Scientist: Which surface does this minibinder cover on the Ger(X)C family germination protein from Laceyella?

Target: MKHWCHAILVCLLLLTLTGCGDQLYLENADIPLSVGLDMDDEGKIIVVSSAPVFNEEANKKTHFEQSTALSFRQNRKLLNSQSQGNVIAGKIQNLIISKQMLKRINAFPILDVIFRDPKSEINARALVVDGSLEDLQNISMEDKGRLGIAIRDTIDAAHQVSSTVLTRVIDFRGQMLDNRVTPYLTEMRIRGQDYAITGTALLNKDGKYATSLDQNESSLLLLLQHQTEYPLQLPFTAPLQLPFTTPPNMAPSDPTMSQMNVSLTINRYKISSDYAQGRFHFEFQVDLTANLSERTFPFDMKTERRKLEQVIEKQLQQKLERLIAKIQHHRLDPMGLGRVAQAYHYPIWKQVQNNWPETLAKADIRVTPHVTIKSYGITF

Starting binder: KTIINITTTTIIDGGDATLDPKVTIDSTGNKKEQRRLRRLVRRIVRRLVRFQIRIVRRILRVLRK

Predicted complex (target, then binder):
């Protein structure tokens, strides 16, 4: 008796889940949306909203374009009669801002409409495009209707291998309003009919484009930000024998030096701070585990392990010092060291908070990495 | 069966703005399905135009200052 009632209820629930998917999606569901901002050479602002609705297989294609231009000056009655209430645009997947626009203006006041939409900002990605938004229409995909989802997934995949930051629209809004940090966004380049994540764009305190980080510099930034969700992927040069990948013709002018990719995991992370002699002093103390590819066999791991650790530590320290110098040169704080200054040195923070990146540019910033190599299949 | 892309582009030049909703329909459906899709597309275009108008109003307000 009771088993029959539960079976009937489960069947009824299953029937309700399959009945109205197509109609419900189109009338009541949030539509995936990409929003783009660009500026042309003449200073005209370009706003693009793109909404793919369906993605089904198509073996015969009938392309139909329809456009109707509207002028707000000529259509003020239409503009004034539009509801200002519920602006249900859809679920924003990406907010795309051209590098050329960010070189010229702070886009934050324009983005206020997007930042105030509570439905779209939790999971939406914010990114900088190196190229025009017109170039996005040239991207070759069988299903251009899912381009926004594809971009989001590509950003997430790049972040999982430490090639870029993960900055959501809500994170970007917070960075623009927080004087303890300067903004950082994923950078994408459009090349012909394809796109690639190339690293991270850094904005200054005025919300304008300052400089770009490549994929390796982006991994180093993630280290300084204490990103621990995924291992950091970085190349190093070491005196290794590579028995499987070193043909004689491919050997460099230094045959004892080979490039290897290392997966780094942060085990311990500490920032120390002091204010002395008219400047801040920061020190990053970071303990990392290095995982090496088996293709670095055979070297004697028991005997040479500490030497290789010291090589990685030295190069990592030099790479981090170059990144920090670049950040200070551009008057930036993508690490958010302003939070440390505010928390531990508040009387001095109050004096410098309105132009914190200039103060940070004069600071002594040191980094002390400690690397331990994880053994392959044998615990030391 | 069907790929529908709706792109709305607005160009803002000084105090003027031109909004251009572009619709691309790639379909193999029959005429009955195409009429249903056109009604649906019209509704979605209206939603996107309302969104674009909100963005344009904000941009024009910022540019006046």
């Amino acid at each position: 008796m009771k088993h029959w009632c539960h079976a009937i209820l489960v069947c009824l629930l299953l029937l309700t889940l399959t009945g109205c998917g197509d109609q419900l999606y189109l009338e009541n569901a949030d539509i995936p949306l990409s929003v783009g901002l660009d500026m042309d050479d003449e200073g005209k602002i370009i706003v693009v909203s793109s909404a793919p609705v369906f993605n089904e297989e198509a073996n015969k294609k009938t392309h139909f374009e329809q456009s109707t231009a509207l002028s707000f000056r000529q259509n003020r009655k239409l503009l004034n009669s539009q509801s200002q209430g519920n602006v249900i645009a859809g679920k924003i997947q990406n907010l795309i801002i051209s590098k050329q626009m960010l070189k010229r203006i702070n886009a934050f006041p324009i983005l206020d409409v997007i930042f105030r939409d509570p439905k779209s900002e939790i999971n939406a990605r914010a990114l900088v495009v190196d190229g025009s938004l017109e170039d996005l229409q040239n991207i070759s995909m069988e299903d251009k209707g899912r381009l926004g989802i594809a971009i989001r997934d590509t950003i997430d995949a790049a972040h999982q291998v430490s090639s870029t930051v993960l900055t959501r629209v809500i994170d970007f809004r917070g960075q623009m309003l927080d004087n303890r940090v300067t903004p950082y966004l994923t950078e994408m380049r459009i090349r012909g009919q394809d796109y690639a994540i190339t690293g991270t764009a850094l904005l200054n305190k005025d919300g304008k484009y300052a400089t770009s980080l490549d994929q390796n510099e982006s991994s180093l930034l993630l280290l300084l930000q204490h990103q621990t969700e995924y291992p950091l992927q970085l190349p190093f040069t070491a005196p290794l024998q590579l028995p499987f990948t070193t043909p004689p013709n491919m050997a460099p002018s230094d045959p004892t030096m080979s490039q290897m990719n290392v997966s780094l995991t942060i085990n311990r992370y500490k920032i120390s701070s002091d204010y002395a002699q008219g400047r801040f002093h920061f020190e990053f103390q970071v303990d990392l585990t290095a995982n090496l590819s088996e293709r670095t066999f055979p070297f004697d791991m028991k005997t040479e392990r500490r030497k290789l650790e010291q090589v990685i530590e030295k190069q990592l320290q030099q790479k981090l010092e170059r990144l920090i110098a670049k950040i200070q040169h551009h008057r930036l704080d993508p690490m958010g060291l302003g939070r440390v200054a505010q928390a531990y040195h508040y009387p001095i923070w109050k004096q410098v908070q309105n132009n914190w990146p200039e103060t940070l540019a004069k600071a002594d910033i040191r980094v002390t990495p400690h690397v331990t190599i994880k053994s392959y299949g044998i615990t030391f | 069966k069907t790929i529908i892309n709706i792109t709305t582009t607005t160009i803002i030049d000084g105090g003027d703005a031109t909004l251009d909703p572009k619709v691309t329909i790639d379909s193999t459906g029959n005429k009955k399905e195409q009429r249903r899709l056109r009604r649906l597309v019209r509704r979605i275009v209206r939603r996107l135009v309302r969104f674009q108008i909100r963005i344009v109003r904000r941009i024009l307000r910022v540019l006046r200052k």

Colleague: It covers exposed strand edges and a neighboring, largely hydrophobic patch. Two binder strands pair with the target's, and a helix lies across the patch. The structures and changes in binding are all computed, not measured.

Scientist: Is p.Lys1Asn with p.Arg57Ser an upgrade for the binder?

Colleague: No, more of a predicted sidegrade. Asn1 still touches the target but loses a backbone hydrogen bond to its Glu57, while short Ser57 barely reaches target Leu79. New helix contacts may compensate. The starting design remains the template, our best so far.

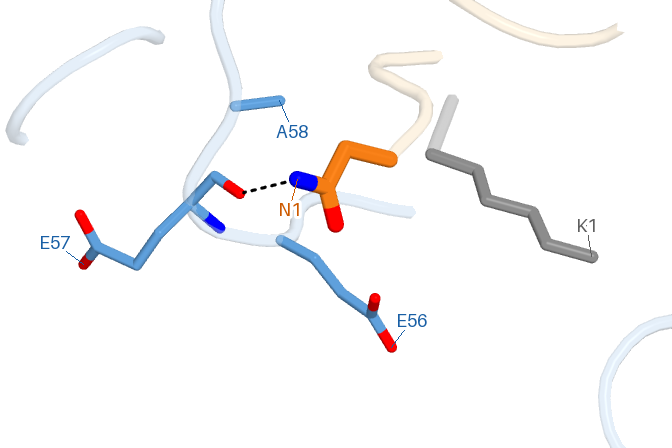
p.Lys1Asn near target Glu56, Glu57 and Ala58, with the old side chain gray, the new one orange and target residues blue. Only one of the repeated predictions is pictured each time, with dashes for its possible hydrogen bonds; the text counts only contacts that most of the models share.

Scientist: What would you expect p.Ile3Phe, p.Ser27Thr and p.Thr28Asp to do to binding?

Colleague: Probably strengthen it. Thr27 gains a backbone hydrogen bond with target Thr62, which may secure the strand's end. Phe3, like isoleucine, only grazes the target, and Asp28 keeps the contact with target Lys60. The credit can't be divided, and all three enter the template.

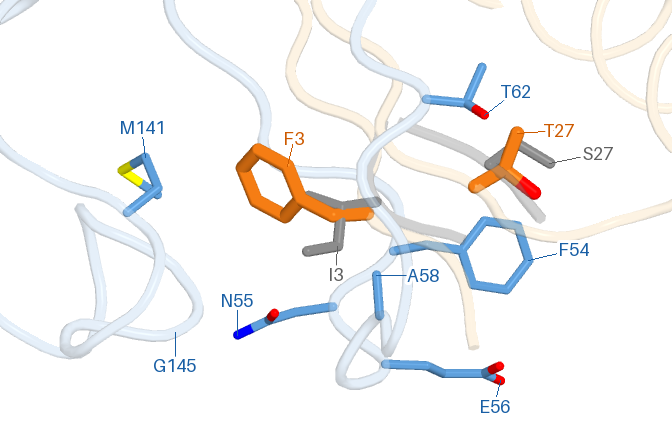
p.Ile3Phe and p.Ser27Thr near target Phe54, Asn55, Thr62 and Met141.

Scientist: Evaluate the effect of p.Phe3Leu and p.Asp20Glu on affinity.

Colleague: Predicted affinity decreases. Leu3 loses a faint contact with target Met141, while the longer Glu20 settles against target Ala69. These small changes don't clearly explain the drop. The template stays.

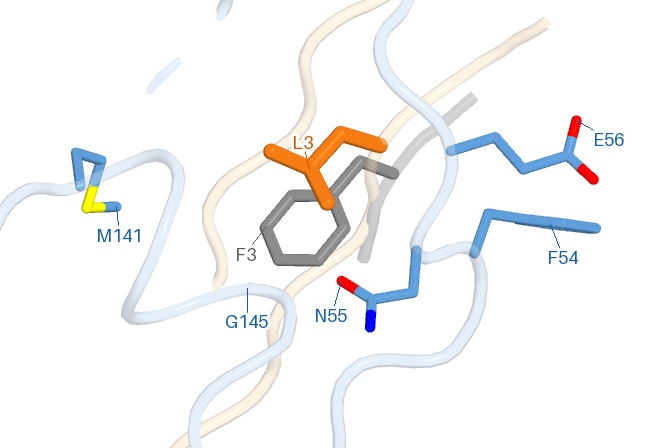
p.Phe3Leu near target Phe54, Asn55 and Met141.

Scientist: Are p.Thr7Leu, p.Gly15Lys and p.Phe51Leu an upgrade?

Colleague: No, a large predicted downgrade, and the mutant has no reliable placement on the target. In the template, which we keep, Thr7 hydrogen-bonds to target Ser50, and Phe51 nestles among target Leu33, Val35, Val87 and Ile92. Leucine lacks both the hydroxyl and the broad ring. Gly15 has no stable contact, but its loop may need glycine's flexibility. Any of these could be responsible.

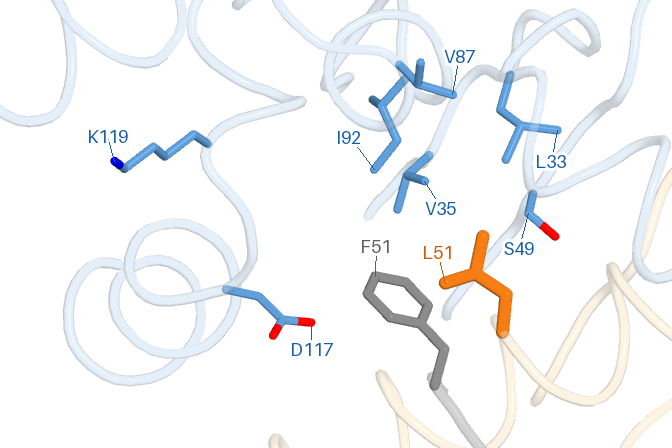
p.Phe51Leu among target Leu33, Val35, Val87 and Ile92.

Scientist: What should p.Asp26Arg and p.Val62Leu do to binding?

Colleague: Probably strengthen it. Arg26 stays against target His63 and adds a salt bridge to target Glu65, which aspartate would tend to repel. On the helix, the longer Leu62 extends the contact from target Pro109 to Ile110. Either could help, and both join the template.

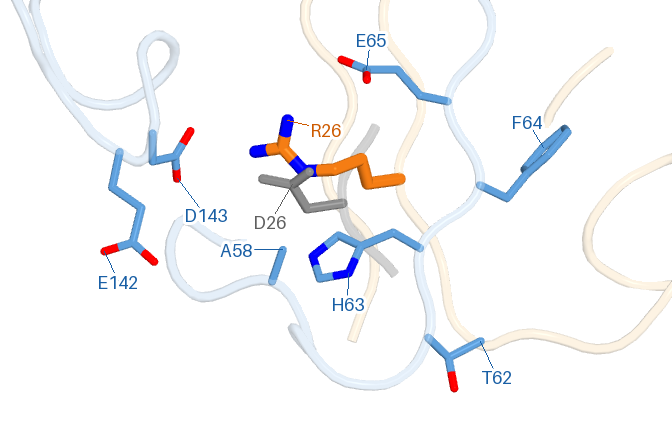
p.Asp26Arg beside target His63 and Glu65.

Scientist: How do p.Asn5His, p.Ile25Val and p.Gln52His affect affinity?

Colleague: Predicted affinity falls sharply. Yet His5 keeps the hydrogen bond to target Ser50, Val25 still meets target Phe64, and His52 adds contacts with target Val48 and Ser49. The helix loses some contacts elsewhere, so the new rings may fit awkwardly, but the cause is unclear. None is kept.

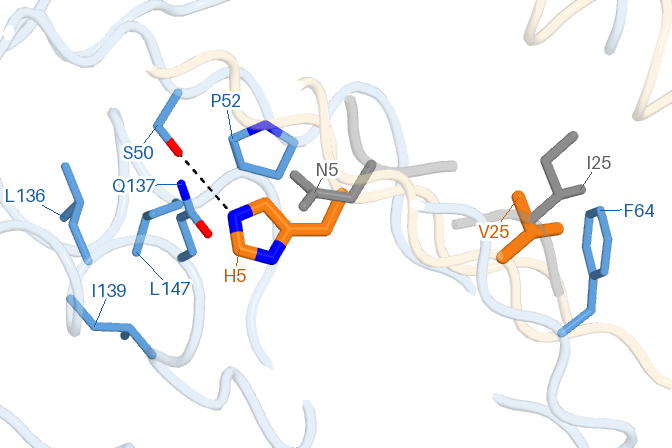
p.Asn5His and p.Ile25Val near target Ser50, Pro52 and Phe64.

Scientist: Is p.Pro21Thr an upgrade?

Colleague: Yes, a predicted upgrade. Pro21 rests on target Leu70 but has no backbone NH to donate. Thr21 has one, and forms a backbone hydrogen bond with target Thr68 as the binder shifts position. That probably fills a gap in the strand pairing. This mutant becomes the template.

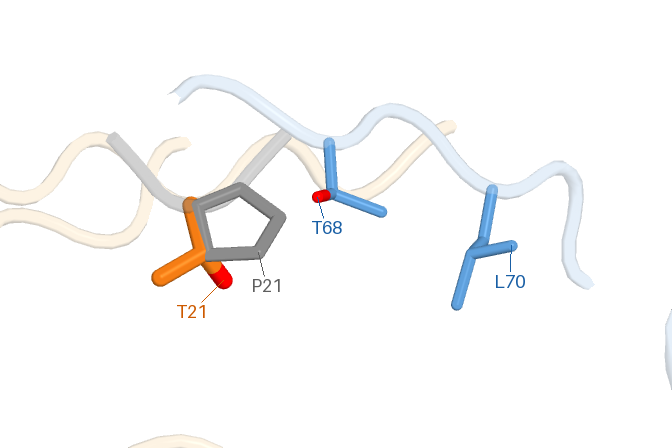
p.Pro21Thr beside target Thr68 and Leu70.

Scientist: What would you expect from p.Gln52Leu?

Colleague: Probably weaker binding. In the current template, Gln52 hydrogen-bonds to target Ser49 and the backbone of target Val47. Leucine's side chain can do neither and only brushes Ser49. This spot seems to need a polar partner despite its greasy surroundings, so glutamine stays.

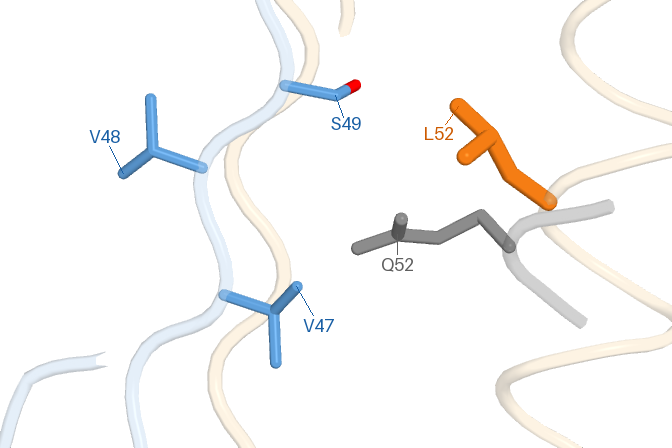
p.Gln52Leu beside target Val47, Val48 and Ser49.

Scientist: Evaluate p.Leu19Ser together with p.Arg47Gln.

Colleague: Predicted affinity increases. Ser19 preserves the backbone pairing with target Leu70 and the contact with target Phe72. Gln47 lies on target Val87 and Ile88, as arginine does. Elsewhere, binder Arg54 gains a salt bridge to target Asp117, so the helix may sit better, though the local contacts explain little. Both go into the template.

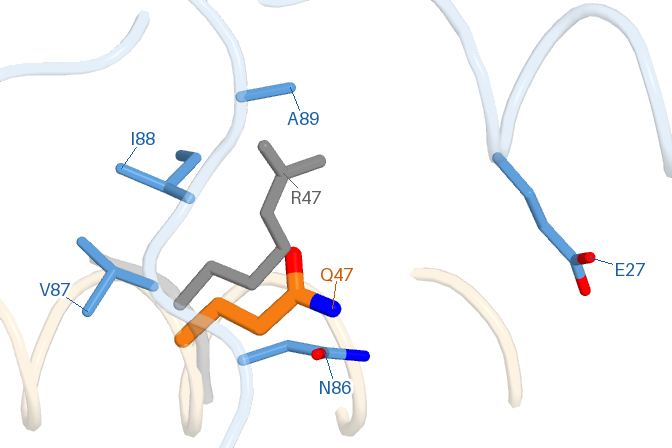
p.Arg47Gln beside target Val87 and Ile88.

Scientist: Is p.Asn5Asp with p.Lys22Thr an upgrade?

Colleague: No, a predicted downgrade. Asp5 retains the hydrogen bond to target Ser50, while Thr22 loses lysine's glancing contacts, including one with target Glu65. Both make the binder more negative, which might be unwelcome near that glutamate. The template is unchanged.

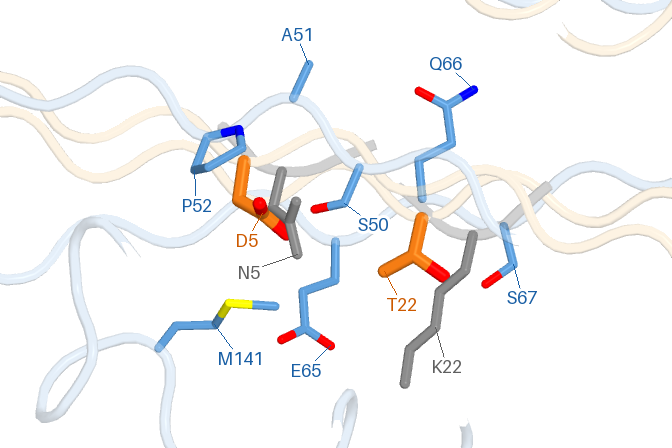
p.Asn5Asp and p.Lys22Thr near target Ser50, Glu65 and Ser67.

Scientist: What are p.Thr8Asn and p.Leu40Phe likely to do to binding?

Colleague: Probably weaken it. Asn8 maintains the backbone pairing with target Ser49, although asparagine generally suits strands less than threonine. Phe40 stays on target Leu26 but trades Glu27 for Val53, which binder Ile44 stops touching. The ring may crowd its neighbor. Neither is carried forward.

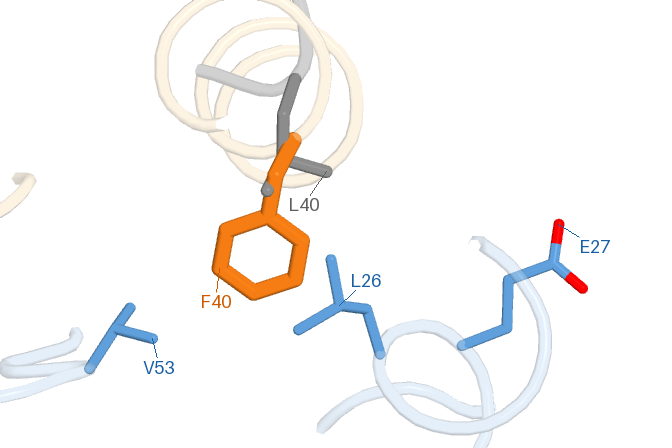
p.Leu40Phe near target Leu26, Glu27 and Val53.

Scientist: Evaluate the effect of p.Phe51Tyr on affinity.

Colleague: Predicted affinity decreases. The binder shifts, and the ring loses target Leu33 and Ile92 while gaining target Asp117. The added hydroxyl probably fits poorly in this hydrophobic pocket, drawing the ring toward polar company. The template keeps phenylalanine.

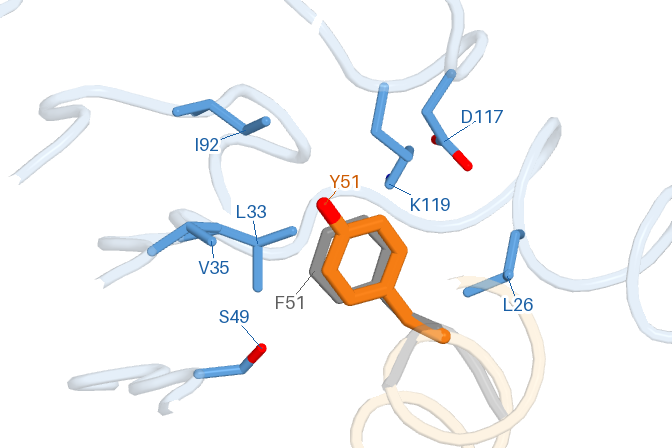
p.Phe51Tyr near target Leu33, Ile92 and Asp117, with the old binder laid onto the new pose.

Scientist: Is p.Ile4Leu with p.Leu40Tyr an upgrade?

Colleague: No, a large predicted downgrade. Leu4 still pairs with target Val53 but loses the backbone bond to target Phe54. Tyr40, like Phe40, trades target Glu27 for Val53, and binder Ile44 again loses that contact. Binder Arg43 also loses its salt bridge to Glu27. Crowding by a ring would fit both mutants, though neither isolates position 40. The template stands.

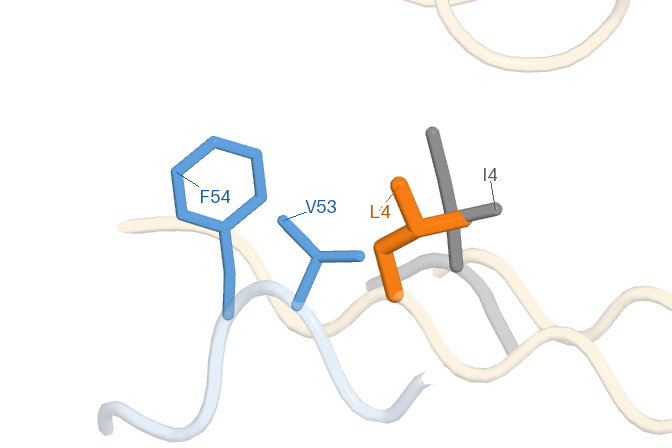
p.Ile4Leu beside target Val53 and Phe54.

Scientist: Which design is best overall?

Colleague: The template carrying p.Ile3Phe, p.Leu19Ser, p.Pro21Thr, p.Asp26Arg, p.Ser27Thr, p.Thr28Asp, p.Arg47Gln and p.Val62Leu. It is predicted to bind far better than the start, with a confidently modelled interface.

Final binder: KTFINITTTTIIDGGDATSDTKVTIRTDGNKKEQRRLRRLVRRIVRQLVRFQIRIVRRILRLLRK

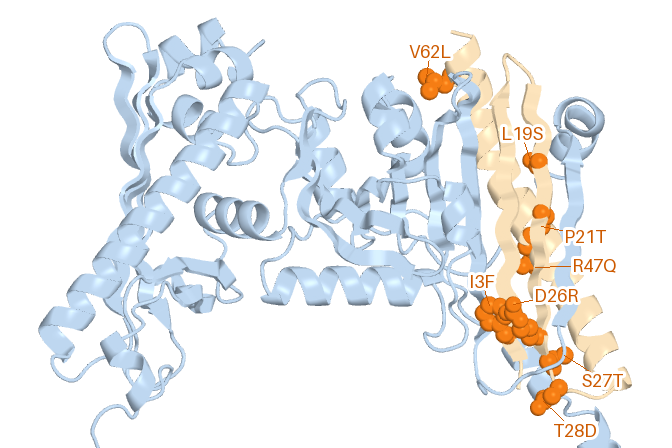
The whole final complex, target pale blue and binder pale orange, with side chains that differ from the start as orange spheres.

Scientist: So what does this target want from a binder?

Colleague: The predictions favor continuous backbone pairing, from binder residues 4 to 12 along target Ile45 to Phe54, and from binder residues 17 to 25 along target Phe64 to Phe72. On the helix, they favor phenylalanine at 51 for the hydrophobic pocket and glutamine at 52 for hydrogen bonds to target Val47 and Ser49. Binder arginines 43 and 54 complement target Glu27 and Asp117.

Support is less direct for isoleucine at binder position 4, arginine at 26 and leucine at 40 and 62, since their substitutions come in combinations. In the binder, the predictions argue against proline at 21, tyrosine at 51, leucine at 52 and, more tentatively, aromatic rings at 40.